# Designing a nanobody against a head decoration protein

The target is the head decoration protein from Mesorhizobium.

Target sequence: MTDFVRTFRPNGDDGERVPLDQVGLLATPQIEVVSATAYALTKDHHGKILDFTAASAVTLTVPAGLPSDFICGISQGGAGQVTLTASGVTIGEPDDQLSTAAQFVLLTLMAFSADIFRLYGRTA

Starting nanobody, numbered sequentially along the chain: QVQLAESGGGLVQPGGSLRLSCSASGGISGFNYVGWYRQAPGKQRELVASIVTGDEIETNYADSVKGRFTISRDNVEKRVYLEMNNLKPEDTAVYYCNAARLTKEYWGQGTQVTVSS

Computed backbone of the complex, before any changes:
């Protein structure tokens, strides 16, 4: 069974039905390329994929005060392993592994309530 | 064990200025991230400003303090400062220094800032 979403026009009118398996062709993910080896999340990263391209190890700090529905993707695009560091927050992961396992890993960081996150994906 | 110390808090009138300082017992230079948080009575602790140092330096500010507060890092004095200008009553809080590296974070005990007529 194929689920559908409705598109919307800029004036608020209902658009066309689009099968969910085709939504990826109509939406482009917001990818932010980051070349720094140390970086921190802000509220403006909500809904984005951060693609870290450094060859050296990367530290990504997760601070308090992000939206309570925050979500972002963390991609290791370069050779440098990306490690998440909490600053005033809780990051849940089954084995307390907060680093990307390999190049091209995509991790998902999701807030479940204010300052309480879970990290999903291939961690190390 | 790393211990952080804040200083520079106090009582100030609206429109005034204060400069907070954060130091670490082993030196602050070993931390990639230093943040200033504040907590007012009955509210959650909130990030005020942060400075990230790697091969580039990046600063971030809460919307409520942009243009009024400046975070900086002094490698000679080995301190991180928060310059607070045009202070308002809503800036009244205990201000905490937070420093992080790798998988560990550290907190100071806090310094009180009170903005009142």
């Amino acid at each position: 069974m194929t689920d559908f979403v409705r598109t919307f026009r800029p004036n608020g009118d209902d658009g066309e039905r689009v099968p969910l398996d085709q939504v990826g062709l109509l939406a482009t993910p917001q990818i932010e390329v980051v070349s720094a080896t140390a970086y921190a999340l802000t509220k403006d990263h909500h809904g984005k994929i951060l693609d870290f391209t450094a060859a050296s190890a990367v530290t990504l700090t997760v601070p308090a005060g992000l939206p309570s529905d925050f979500i972002c993707g963390i991609s290791q695009g370069g050779a440098g392993q990306v490690t998440l560091t909490a600053s005033g927050v809780t990051i849940g992961e089954p084995d307390d592994q907060l680093s990307t396992a390999a190049q091209f890993v995509l991790l998902t960081l999701m807030a479940f309530s204010a300052d309480i996150f879970r990290l999903y994906g291939r961690t190390a | 064990q790393v211990q952080l110390a804040e200083s520079g808090g106090g009582l100030v009138q609206p429109g005034g200025s204060l400069r907070l300082s954060c130091s670490a017992s082993g030196g602050i230079s070993g931390f990639n991230y230093v943040g200033w948080y504040r907590q007012a009575p009955g509210k959650q602790r909130e990030l005020v400003a942060s400075i990230v140092t790697g091969d580039e330096i990046e600063t971030n500010y809460a919307d409520s303090v942009k243009g009024r507060f400046t975070i900086s890092r002094d490698n000679v004095e080995k301190r991180v400062y928060l310059e607070m200008n045009n202070l308002k009553p809503e800036d009244t809080a205990v201000y905490y220094c937070n420093a992080a590296r790798l998988t560990k974070e550290y907190w100071g005990q806090g310094t009180q800032v009170t903005v009142s007529s």

All structures and binding outcomes here are computational predictions, and none has been measured.

## Contacts from the CDR loops

What happens when the nanobody takes Y33L and N98G together? Y33, in CDR1, rests against the target's A40, T61 and S87, while N98, in CDR3, hydrogen-bonds to that same serine. The predicted effect is strongly negative, and no reliable bound arrangement emerges. Losing both a broad ring and a hydrogen bond around target S87 may be too much, though their shares cannot be separated.

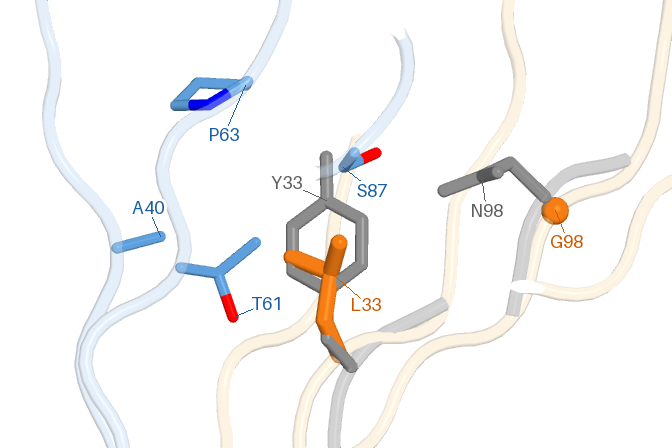
Y33L and N98G beside target A40, T61, P63 and S87, with old side chains gray, new ones orange and target residues blue. Each close-up shows one of several predicted models, with close polar atoms joined by dashes; the discussion ignores those that don't recur across predictions.

How about V52W with L102N? V52, in CDR2, lies against target A38 and Y39, and L102, in CDR3, bonds to target T85 through its backbone. This design is expected to be a much weaker binder than the start, with no dependable placement on the target. Tryptophan may be too bulky for the valine's space, but the asparagine could also contribute.

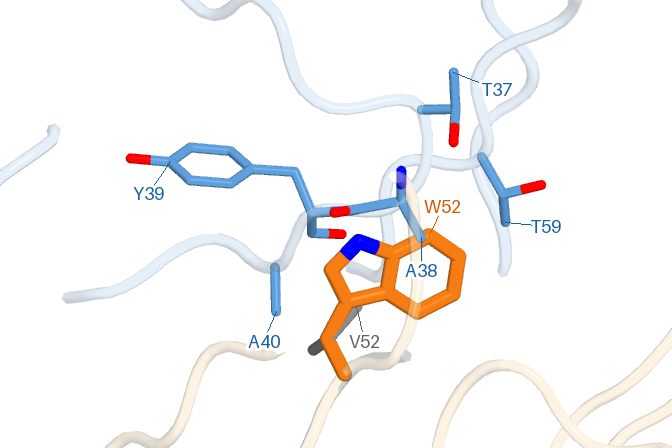
V52W near target T37, A38, Y39 and A40.

Where do D55L, E56N and N98S lead? In CDR2, D55 touches and hydrogen-bonds to target T37, and E56 grazes target S35 and A36; N98 has its bond to target S87. The design is predicted to bind far worse, and its position becomes uncertain. Leucine's side chain cannot hydrogen-bond and serine has less reach than asparagine, so two polar attachments may suffer at once.

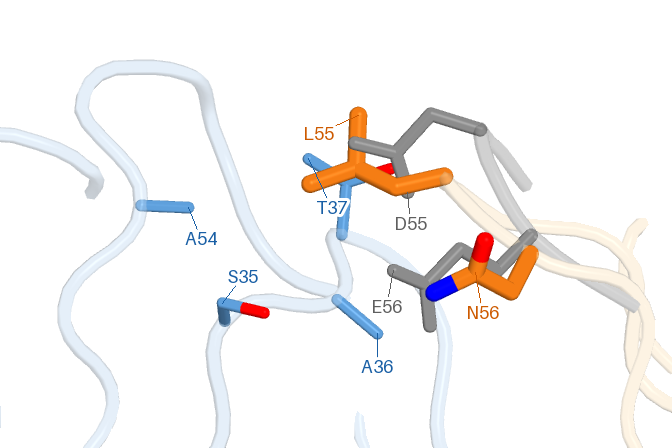
D55L and E56N near target S35, A36 and T37.

What follows from V34F and L102G? V34, in CDR1, has no lasting contact with the target, and L102 offers its backbone to target T85. This design is predicted to bind much more tightly and becomes the incumbent, the best so far and the base for further mutations. G102 keeps the bond, which needs no side chain, and F34 stays off the target. Nearby, the nanobody's V52 gains target A40 while its E58 loses target Y39. Glycine may relax the loop, or phenylalanine may brace the fold; the contacts do not say which.

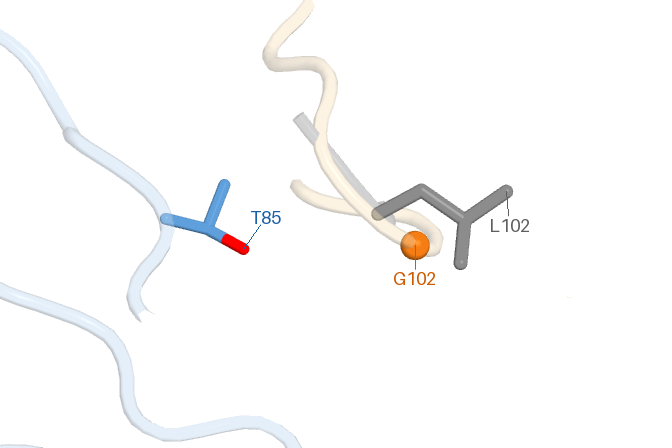
L102G beside target T85.

What do Y33V and A100V do to this incumbent? Y33 still spans target A40, T61 and S87, and A100, in CDR3, only brushes target T61 and T85. A far weaker binder is expected, and the complex cannot be modelled with confidence. Valine probably cannot cover what the ring covers, and added bulk at position 100 may crowd the target's strands.

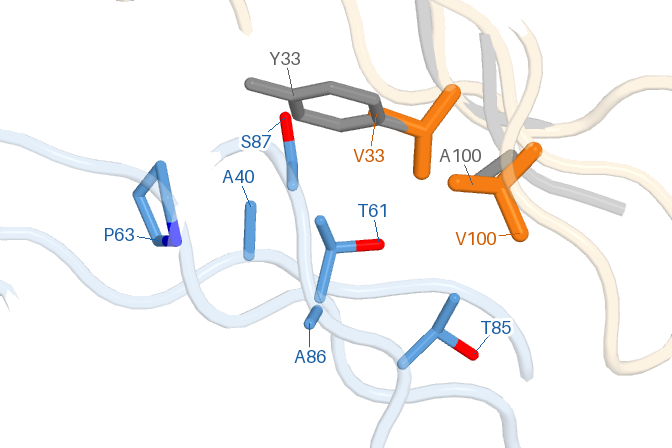
Y33V and A100V among target A40, T61, T85 and S87.

## The edges of the interface

How do T53S and K104L play out? T53, in CDR2, skims target A38, and K104, in CDR3, skims target T85. The predicted effect is negative, so the incumbent stays. Both replacements keep the same faint touches, leaving the decline unexplained by contacts.

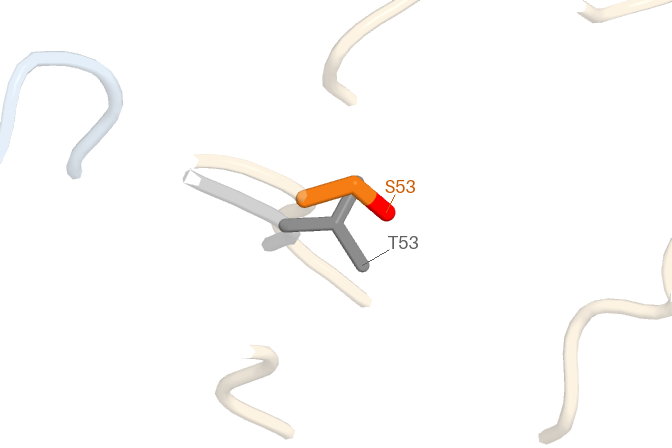
T53S, with no target residue near enough to be drawn.

What comes of F31M, E58Y and R101E, one in each CDR? None of the three old residues holds a steady contact in the incumbent. The design is predicted to bind better, and all three mutations carry forward. Y58 now lies against target A36 and Y39, E101 just reaches target T85, and M31 remains uninvolved, while V52 loses its contact with target A40. The new ring, well suited to a methyl group and another aromatic, is the most visible explanation, although it is not tested alone.

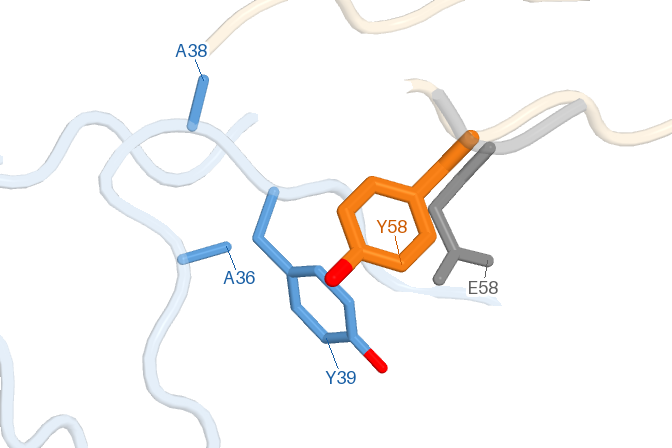
E58Y with target A36, A38 and Y39.

And if the nanobody takes D55L and G102N? D55 at this stage only grazes target S35 and T37, and G102 makes the backbone bond to target T85. The design is predicted to bind more weakly and is set aside. N102 preserves the bond, but L55 has no steady contact. Leucine may be a poor match for that polar target loop, or the nanobody's CDR3 may benefit from glycine's freedom.

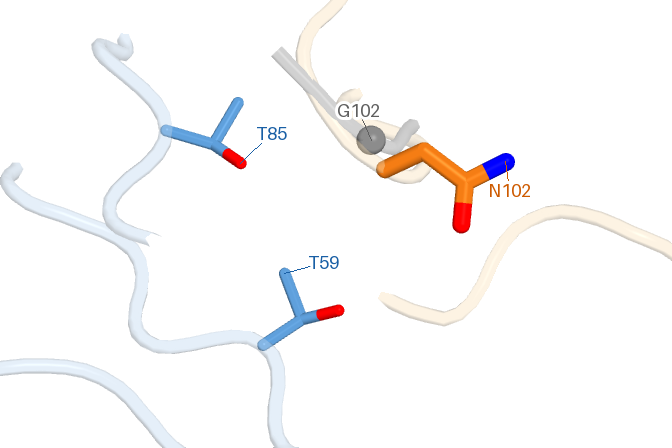
G102N near target T59 and T85.

## The faces of the target's strands

What is the effect of Y33H, Y58R and E101L? The two tyrosines cover separate patches of the target, Y33 on A40, T61 and S87 and Y58 on A36 and Y39, while E101 lightly touches target T85. Predicted binding is far worse, with no trustworthy docking. Exchanging both tyrosines for a smaller ring and a flexible, charged chain plausibly weakens both patches.

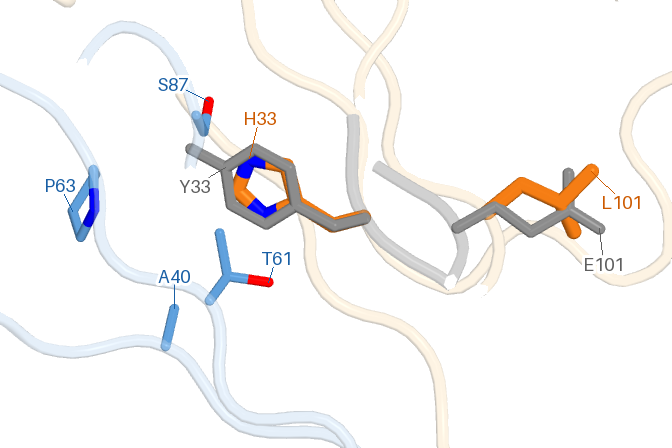
Y33H and E101L, with target A40, T61, P63 and S87.

How does the complex respond to V52T, I57T and G102P? V52 sits on target A38 and Y39, I57 in CDR2 has no regular partner, and G102 bonds to target T85. The predicted effect is sharply negative, and the binding position is left in doubt. Threonine puts a hydroxyl into a largely nonpolar contact, while proline stiffens the backbone and lacks an amide hydrogen to donate. Either could be responsible.

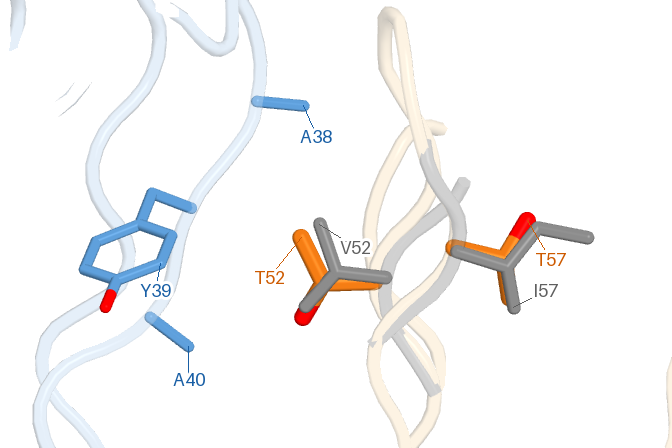
V52T and I57T near target A38, Y39 and A40.

What about E101N and E105K, both in CDR3? E101 has only its glancing contact with target T85, whereas E105 leans on target S87 and hydrogen-bonds to the backbone of target G88. This design is expected to be a much weaker binder, and no convincing complex forms in the model. Lysine cannot accept a hydrogen bond as glutamate does, which makes E105K the likelier cause, though two negative charges disappear together.

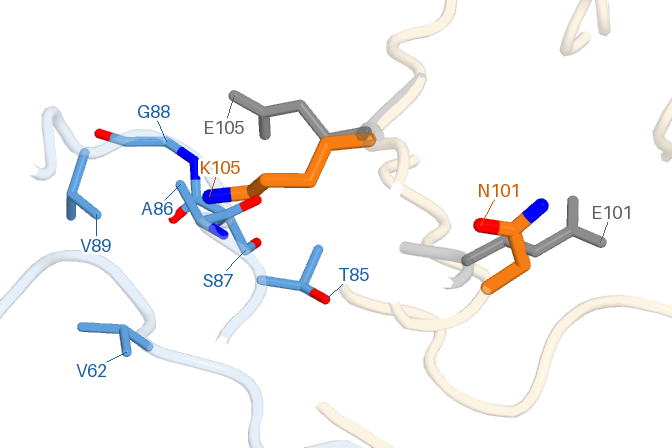
E105K and E101N near target T85, A86, S87 and G88.

## Around the target's S35 to Y39 stretch

What changes with D55G and Y58V? D55 brushes target S35 and T37, and Y58 covers target A36 and Y39. The design is predicted to bind worse, and the incumbent holds. Neither new residue keeps a steady contact, although the nanobody's G54 picks up hydrogen bonds to target T37. These apparently do not make up for the lost side chains, which fits a useful role for the ring at 58.

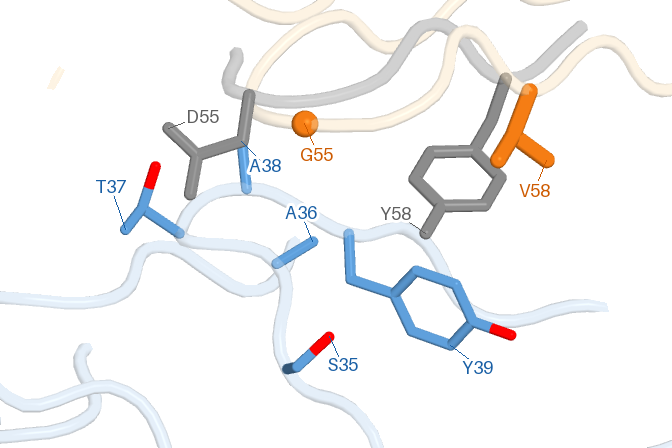
Y58V and D55G along target S35, A36, T37, A38 and Y39.

How do Y33R, T53L and D55L fare? Y33 bridges target A40, T61 and S87; T53 just meets target A38, and D55 just meets target S35 and T37. Binding is predicted to be much weaker, without a settled orientation. Arginine is long but probably cannot reproduce tyrosine's broad fit. Leucine, valine, histidine and arginine at 33 have now each accompanied a large drop, always alongside other mutations.

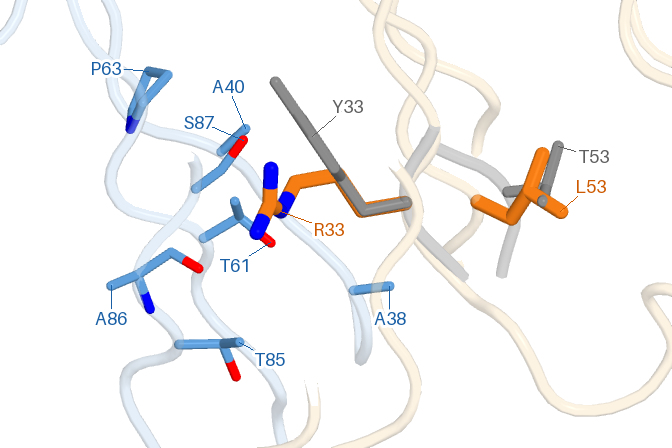
Y33R and T53L near target A38, A40, T61 and S87.

What results from N32H and T53D? Both old residues face target A38, with N32 in CDR1 resting on it and T53 hardly reaching it. This design is expected to be a stronger binder and takes over as the incumbent. H32 keeps the contact, D53 has no steady one, and D55 regains a hydrogen bond to the backbone of target T37. The histidine ring may cover the alanine better, or CDR2 may settle differently around the new aspartate.

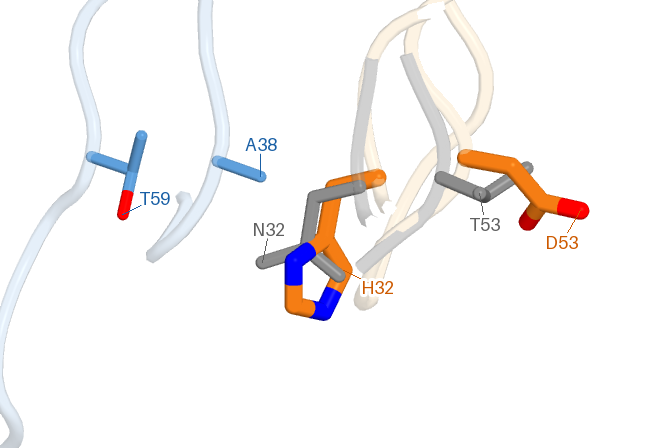
N32H and T53D with target A38 and T59.

What do D55F and E101K bring? D55 now nestles against target A36 and T37, bonding to both the backbone and side chain of the threonine, while E101 grazes target T59 and T85. The predicted effect is negative, and neither mutation is kept. F55 only skims target T37, and K101 has no steady contact. The lost hydrogen bonds are a likely cost, and the charge reversal may add to it.

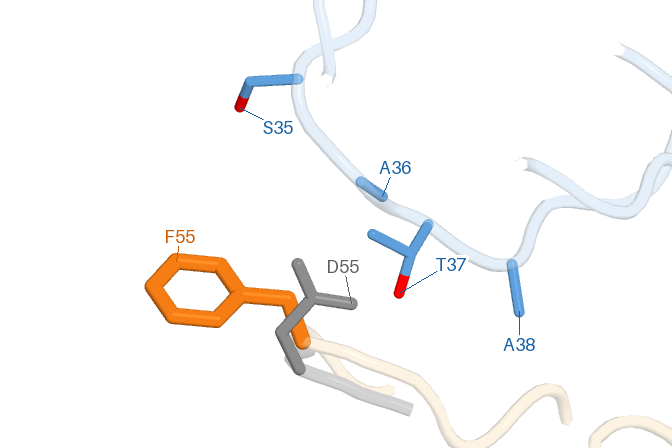
D55F beside target S35, A36, T37 and A38.

## The whole interface

The best design carries F31M, N32H, V34F, T53D, E58Y, R101E and L102G. It is predicted to bind far better than the start, with a confidently modelled interface.

Its sequence: QVQLAESGGGLVQPGGSLRLSCSASGGISGMHYFGWYRQAPGKQRELVASIVDGDEIYTNYADSVKGRFTISRDNVEKRVYLEMNNLKPEDTAVYYCNAAEGTKEYWGQGTQVTVSS

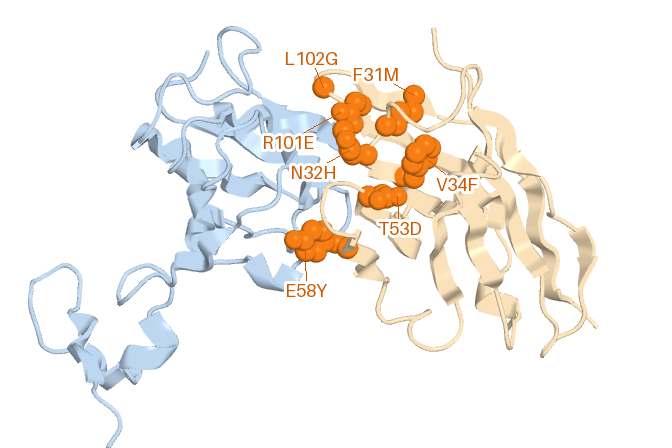
The final complex, with the target pale blue, the nanobody pale orange and side chains that differ from the start as orange spheres.

What does this target want from a binder? The predictions favor rings and compact nonpolar groups on its strands: Y33 across target A40, T61 and S87, V52 on target A38, Y39 and A40, H32 on target A38, and Y58 on target A36 and Y39.

Around these, they favor precise polar partners: D55 for target T37, N98 for target S87, E105 for the backbone of target G88, and a backbone bond from position 102, preferably glycine, to target T85. The framework contributes too, though it is never varied here. The nanobody's Y37 bonds to target A64 and S87, D63 forms a salt bridge with target K43, and L47, N60 and W107 rest on target P63, T42 and G88, respectively.

The predictions argue against replacing either tyrosine at 33 or 58, putting bulk or polarity at 52, shortening N98, making 55 hydrophobic, placing proline at 102, or reversing the charge at 101 or 105. Because every design combines mutations, these preferences are inferences from the pattern, and no single mutation is isolated as the cause.